Engineer: One helical tyrosine on our target, a STAS domain-containing protein from Actinomycetes, meets both antibody chains.

Target: MSLTWTTPQPGVARVHVAGDLDYDSADALTSGVDDRVRIGDLRELRVDCSDLAYCDSYGLSSLLMVRRRTASAGVPMHLDNRGPGLERLLRVTKTLDHLTGGTAGVREEQFDS

Starting Fv: VH: EVQLVESGGGLVQPGGSLRLSCAASGFTFDDYSVSWVRQAPGKGLEWVATIYLYNGKTYYLDSVKGRFTISRDSSKNTLYLQMNSLRAEDTAVYYCAPGLYVGMGYWGQGTLVTVSS VL: DIQMTQSPSSLSASVGDRVTITCKASQNIGYNLAWYQQKPGKAPKTLIYLAAFLYTGVPSRFSGSGSGTDFTLTISSLQPEDFATYFCLQDYPKPSTFGQGTKVEIK

Backbone model:
């Protein structure tokens, strides 16, 4: 798996995820996002999934952790260019709306109920 | 309907071998990791082995490494646990489960392995 | 290896009680924690994945919280069918480890 970070606009981070998002690679994505959130000037995160070949349960875990981290920081997250495999995974696990539910700002997840 | 069915358990002498099967219906194993988990009578749960189906990577509990082998037959949508050099402490009900913490939390009913002289 | 410590090891409660079970990891595991329910003679049933997501069909009286090292399973109003043993699991990194279990008994 490889990650390519770009800044298409001030305050917007784009990460292009290529290859497999799985047990061996999941931490690289979450660590990269944590680094950018910690800087403190991030206003929006774009995850480009156009070359994401495979995503398993640990890859899904990393996407969910990214969503929680960005939500806690008030940073909207988008999963752009999702392929059919990722779409199916998100629908079967009922995580699609959570990861793409489109809430700008600080709306919290319903983790406790 | 999604189902997992474990089979192949039984009574075996120490040093013997068994092959457990986990057959899936209603979904394909190829999309996720699958794990074997065991429970000795009256005891808690213990993770035994995992296979990541996309890349074939395997991980084992230290006490079973070198004795147990997890594999699959994708043509039959079936997972196997080959257990060699069995010991009394391997006596347990063995479960298979895909993706232990991702919304695919279907457990089979388990198969009993008894290792006794 | 990561050790998972559940507390308490057992508890007695009445129908309608709020029940809280904790699980502590020996090192930071992020959100990689699940909760299971097991009744005698039955296979475990998944309750919660990724620390806080309810598995399909699990009643809303169950909730999970926490991240890093400290995690909590809460049953807001205990029902007769909730008397069972509950386990937490960390599944990253390998080896995966379960907590020792918490038995919830009728008072």
């Amino acid at each position: 798996m490889s990650l390519t970070w770009t800044t298409p606009q001030p305050g917007v981070a784009r990460v292009h995820v290529a290859g497999d998002l799985d047990y061996d690679s999941a931490d690289a994505l979450t660590s990269g996002v944590d680094d950018r959130v910690r800087i403190g000037d991030l206003r929006e995160l774009r995850v480009d999934c156009s070359d994401l070949a495979y995503c398993d349960s640990y890859g899904l875990s990393s996407l969910l952790m990214v969503r929680r981290r960005t939500a806690s920081a008030g940073v909207p997250m988008h999963l752009d260019n999702r392929g059919p495999g990722l779409e199916r995974l998100l629908r079967v696990t009922k995580t699609l709306d959570h990861l793409t539910g489109g809430t700008a700002g600080v709306r919290e997840e319903q983790f406790d109920s | 309907e999604v189902q997992l069915v474990e089979s192949g358990g039984g009574l075996v002498q120490p040093g013997g071998s068994l092959r457990l099967s986990c057959a899936a219906s209603g979904f394909t194993f190829d999309d996720y990791s699958v794990s074997w988990v065991r429970q000795a009578p009256g005891k808690g749960l213990e993770w035994v082995a995992t296979i990541y189906l996309y890349n074939g990577k395997t991980y084992y509990l230290d006490s079973v490494k070198g004795r147990f082998t997890i594999s699959r037959d994708s043509s039959k949508n079936t997972l196997y646990l080959q257990m060699n050099s069995l010991r009394a402490e391997d006596t347990a009900v063995y479960y298979c489960a895909p993706g232990l913490y991702v919304g695919m939390g279907y457990w089979g009913q388990g198969t009993l392995v008894t290792v006794s002289s | 290896d990561i050790q998972m410590t559940q507390s308490p090891s057992s508890l007695s409660a009445s129908v309608g009680d709020r029940v809280t079970i904790t699980c502590k990891a020996s090192q930071n595991i992020g959100y990689n924690l699940a909760w299971y329910q097991q009744k005698p003679g039955k296979a475990p049933k998944t309750l919660i994945y990724l620390a806080a997501f309810l598995y399909t069909g699990v009643p809303s009286r169950f909730s999970g919280s926490g991240s890093g090292t400290d995690f909590t399973l809460t049953i807001s109003s205990l029902q007769p069918e909730d008397f069972a043993t509950y386990f937490c699991l960390q599944d990253y990194p390998k080896p995966s480890t379960f907590g020792q279990g918490t038995k919830v008994e009728i008072k």

Analyst: That is target Y58, with each chain numbered sequentially. All structures and binding effects here are computed, not measured.

Engineer: What do heavy-chain Y54F and Y101W do together?

Analyst: Predicted binding is weaker. Heavy-chain Y54 in CDR-H2 hydrogen-bonds to target D20, which phenylalanine cannot do, while Y101 only grazes target S57. The candidate has no reliable pose, and the two effects cannot be separated.

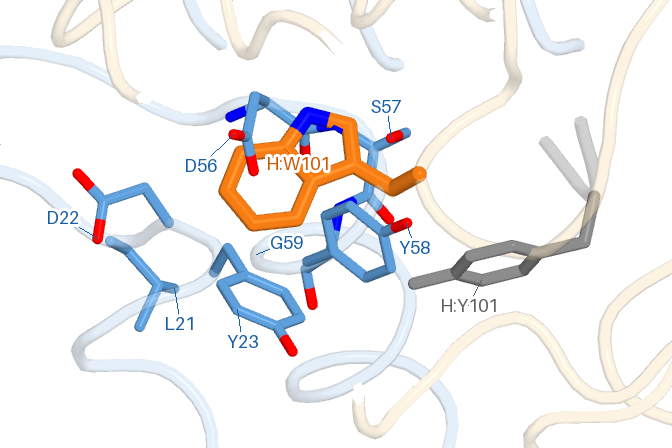
Heavy-chain Y101W overlaid on the earlier pose near target S57 and Y58, with the old side chain gray, the new orange and the target blue. Dashes in these pictures mark polar contacts in a single prediction; the text goes by what most predictions agree on, which may be fewer bonds.

Engineer: And heavy-chain Y54L alone?

Analyst: Predicted affinity falls, again with an uncertain pose. Leucine lacks both the hydroxyl and the ring that lay against target D20 and Y54, so this acidic edge may want a polar partner.

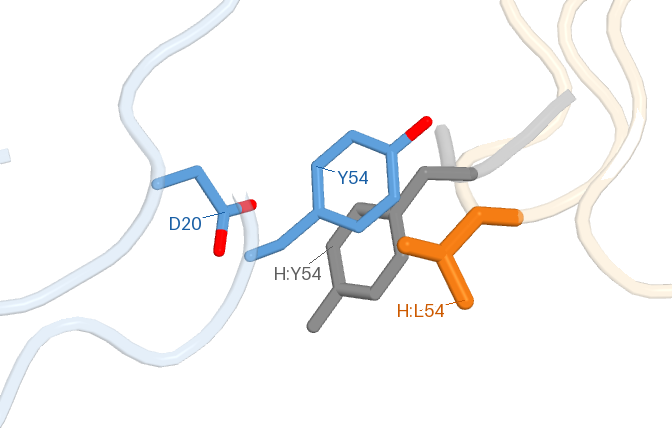
Heavy-chain Y54L beside target D20 and Y54.

Engineer: What about heavy-chain N55K with light-chain F53Q?

Analyst: The pair is predicted to be deleterious. N55 hardly reaches target D22, but F53 in CDR-L2 rests against target L64, H98 and F111. Losing that hydrophobic cover could matter, though no dependable pose confirms it.

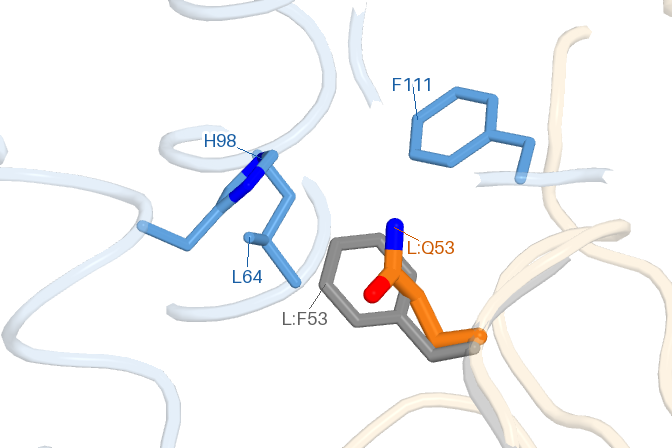
Light-chain F53Q overlaid on the earlier pose near target L64, H98 and F111.

Engineer: How does light-chain G30N fare?

Analyst: It is predicted to be neutral and is not kept. Where glycine had no steady contact, this CDR-L1 asparagine hydrogen-bonds to target Y58 and S62. But the pose shifts, separating heavy-chain Y52 from target Y58 and heavy-chain K57 from target D24, which may cancel the gain.

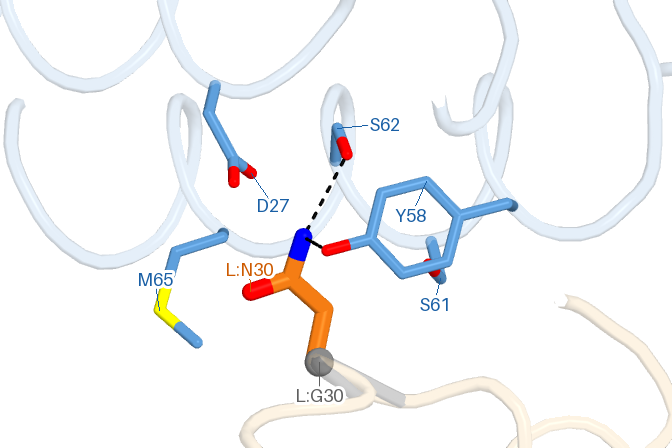
Light-chain G30N near target Y58, S61, S62 and M65, with the old binder overlaid on the new pose.

Engineer: Heavy-chain Y32W with light-chain Y31T?

Analyst: This candidate is expected to be a weaker binder, and its pose is unresolved. Y32 only brushes target Y54 and L89, whereas Y31 covers target M65 and R68. Threonine may be too short for that, or tryptophan too bulky.

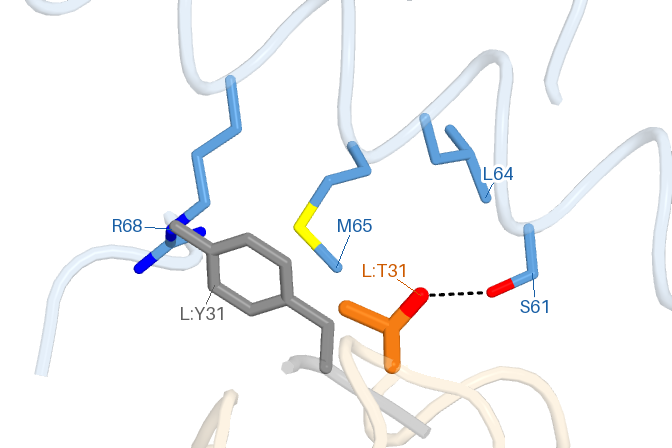
Light-chain Y31T beside target S61, L64, M65 and R68.

Engineer: And heavy-chain M104L, in CDR-H3?

Analyst: Predicted affinity is essentially unchanged. Neither side chain holds a target contact, although hydrogen bonds rearrange elsewhere. The starting design remains the current lead.

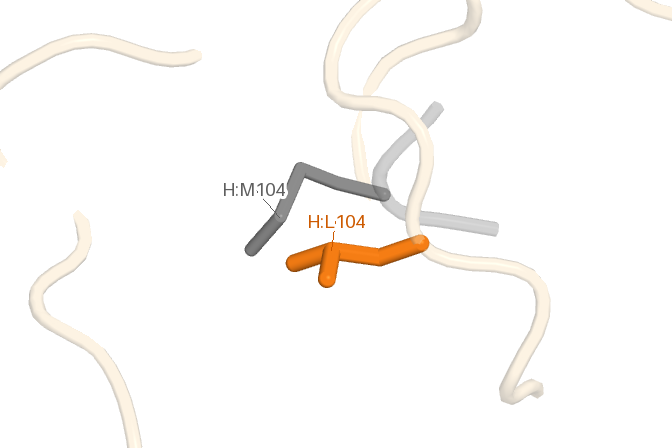
Heavy-chain M104L, with the old binder overlaid on the new pose and no target residue close enough to draw.

Engineer: What follows from light-chain A52L?

Analyst: Predicted binding is much stronger, making this the current lead. The contacts do not readily explain it: alanine in CDR-L2 touches target F111, while leucine has no lasting partner. Light-chain Y31 trades target R68 for S61, and heavy-chain Y54 gains a hydrogen bond to target D22, so the effect may be indirect.

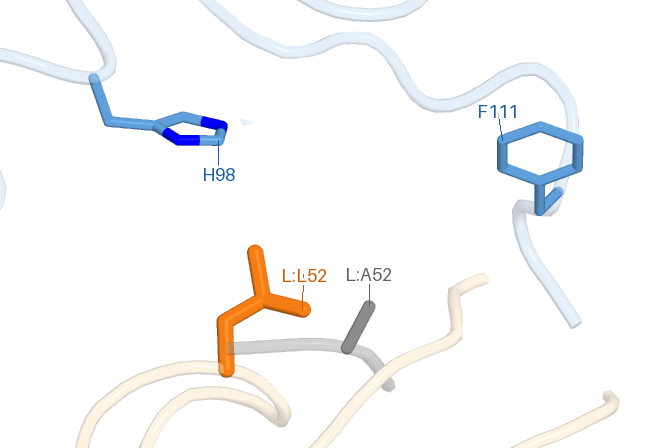
Light-chain A52L near target H98 and F111.

Engineer: On that background, light-chain Y49I and L52S?

Analyst: Predicted affinity falls sharply, and no trustworthy pose emerges. Framework Y49 hydrogen-bonds to the backbone of target T93, which isoleucine's side chain cannot do. The new leucine also goes, so either loss could be responsible.

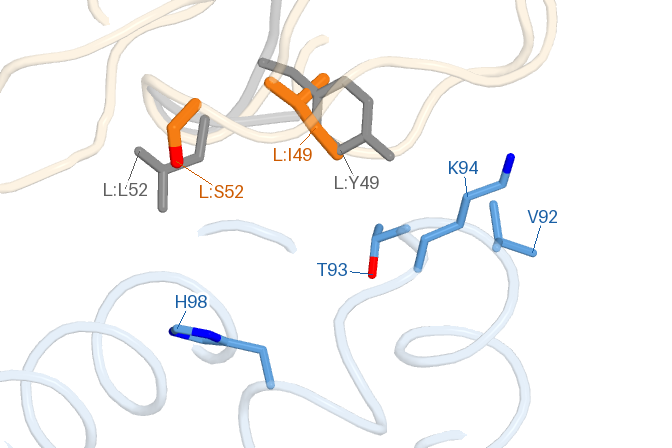
Light-chain Y49I and L52S near target V92, T93, K94 and H98.

Engineer: What about heavy-chain Y54R with light-chain Y92R?

Analyst: Together they are predicted to be beneficial, and both enter the current lead. Heavy-chain R54 replaces a hydrogen bond to target D22 with a salt bridge to D20. In CDR-L3, R92 turns a hydrogen bond to target D27 into a salt bridge and also bonds to the target Y23 backbone. Positive charge plausibly suits these aspartates, though neither substitution is isolated.

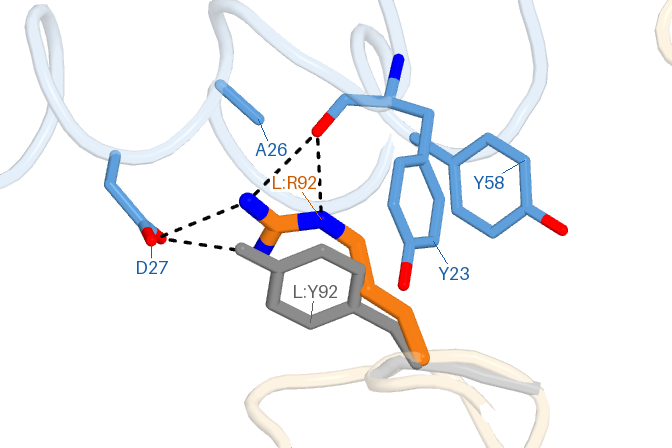
Light-chain Y92R beside target Y23, D27 and Y58.

Engineer: Then light-chain Y49L and R92K?

Analyst: Predicted binding weakens. Lysine retains the salt bridge to target D27 but drops the Y23 backbone bond, and leucine loses target T93 altogether. Charge alone apparently does not preserve this interface.

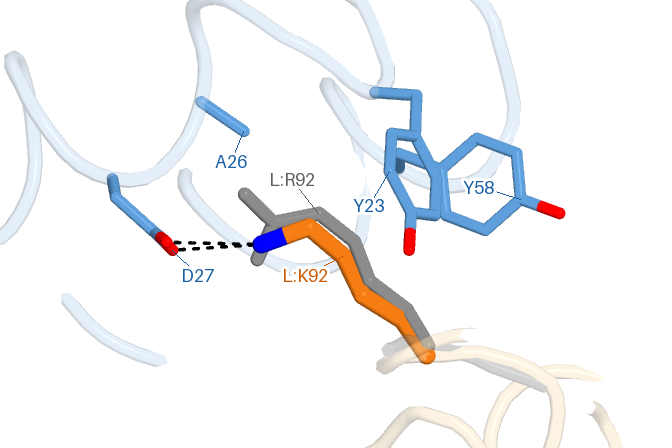
Light-chain R92K beside target Y23, D27 and Y58.

Engineer: How about light-chain D91W?

Analyst: We expect a far weaker binder. D91 in CDR-L3 makes backbone and side-chain hydrogen bonds with target Y58. Tryptophan leans on target S57 and Y58 but makes neither bond, and neighboring light-chain contacts loosen. Bulk seems a poor replacement for precise polar pairing.

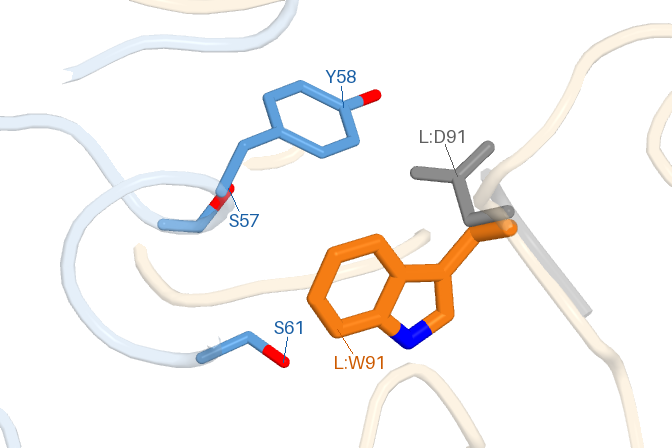
Light-chain D91W beside target S57, Y58 and S61.

Engineer: What of heavy-chain R54Y with light-chain G30N and P93R?

Analyst: Predicted affinity rises, and all three join the current lead. The restored tyrosine exchanges the target D20 salt bridge for a hydrogen bond to D22, and N30 settles against target M65. Where proline skimmed target Y23, R93 adds a second salt bridge to D27, although light-chain R92 lets go of Y23. That extra charge may help, but the credit is shared.

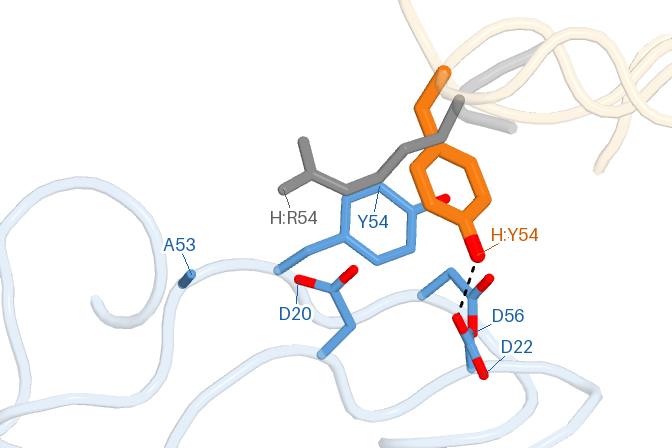
Heavy-chain R54Y beside target D20, D22 and Y54.

Engineer: And light-chain N30L with Y31R?

Analyst: They are predicted to be strongly deleterious, leaving the pose in doubt. N30 touches target M65, while Y31 spans target S61, L64 and M65. Arginine may fit that largely hydrophobic patch poorly, especially near positively charged target R68.

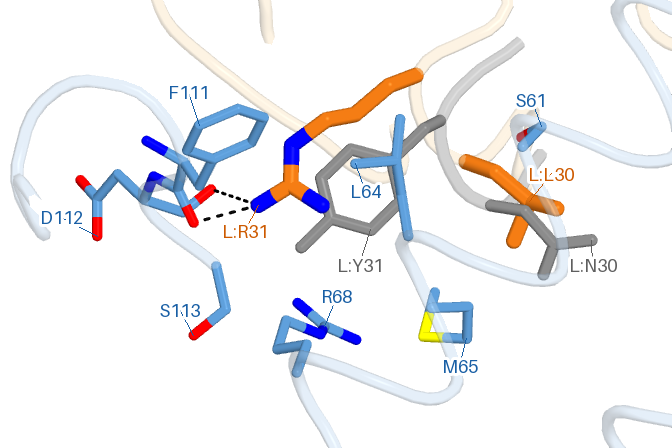
Light-chain N30L and Y31R near target S61, L64, M65 and R68.

Engineer: Heavy-chain Y54R and G99S, plus light-chain R93P?

Analyst: Predicted binding is far weaker. Proline gives up a salt bridge to target D27, R54 touches target Y54 without pairing with an aspartate, and serine, like glycine, finds no stable contact. The pose also moves, breaking the links from heavy-chain Y52 and K57 to target Y58 and D24.

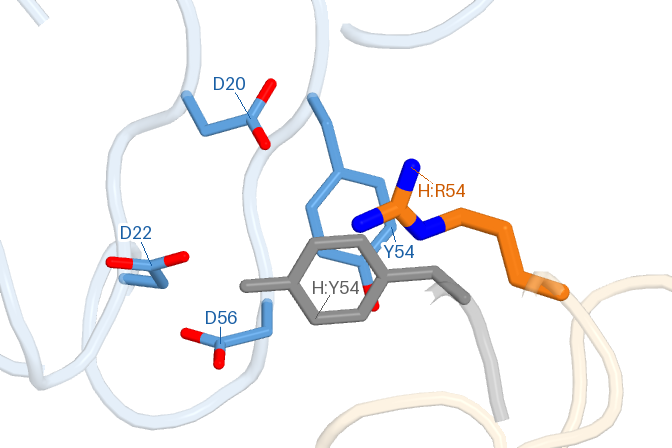
Heavy-chain Y54R near target D20, D22, Y54 and D56.

Engineer: What about heavy-chain D31I and Y59S with light-chain F53I?

Analyst: Predicted affinity drops steeply. D31 has only a glancing contact to lose, but serine abandons Y59's hold on target Y23. I53 reaches only target T93, where phenylalanine covered L64, K94, T95 and H98. Light-chain Y49 also loses its hydrogen bond. The missing rings are plausible causes.

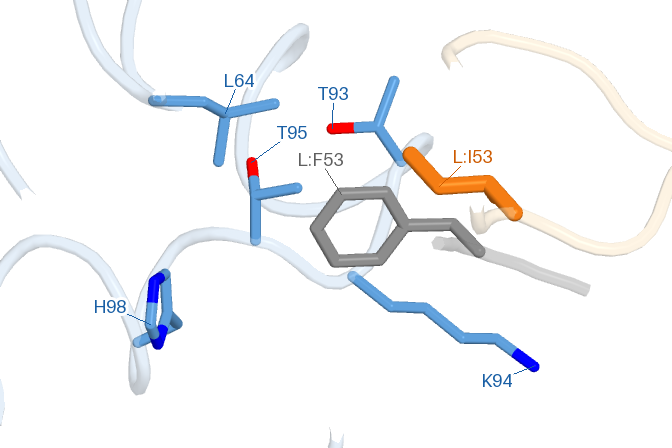
Light-chain F53I near target L64, T93, K94, T95 and H98.

Engineer: Which design comes out best overall?

Analyst: The one carrying light-chain G30N, A52L, Y92R and P93R, with its original heavy chain. Its modelled interface is confident, and predicted binding is much stronger than at the start.

Final Fv: VH: EVQLVESGGGLVQPGGSLRLSCAASGFTFDDYSVSWVRQAPGKGLEWVATIYLYNGKTYYLDSVKGRFTISRDSSKNTLYLQMNSLRAEDTAVYYCAPGLYVGMGYWGQGTLVTVSS VL: DIQMTQSPSSLSASVGDRVTITCKASQNINYNLAWYQQKPGKAPKTLIYLALFLYTGVPSRFSGSGSGTDFTLTISSLQPEDFATYFCLQDRRKPSTFGQGTKVEIK

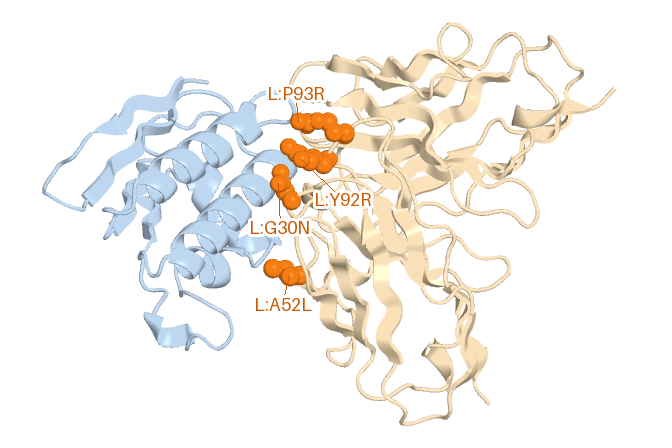
The final complex, with the target pale blue, the binder pale orange and side chains that differ from the start as orange spheres.

Engineer: So what does this target want?

Analyst: The predictions favor hydrogen bonds to target Y58 from light-chain D91 and heavy-chain Y52, and positive partners for its aspartates: light-chain R92 and R93 at D27, and heavy-chain K57 at D24. Heavy-chain position 54 suits a polar side chain reaching target D20 or D22, with tyrosine in the best design.

They also favor aromatic rings at light-chain 31, 49 and 53, along the target surface from S61 to M65 and T93 to H98, and at heavy-chain 59 against target Y23. Light-chain L52 helps for unclear reasons. They disfavor tryptophan at light-chain 91, leucine at heavy-chain 54, and combinations that remove those rings, though that last evidence comes only from grouped substitutions.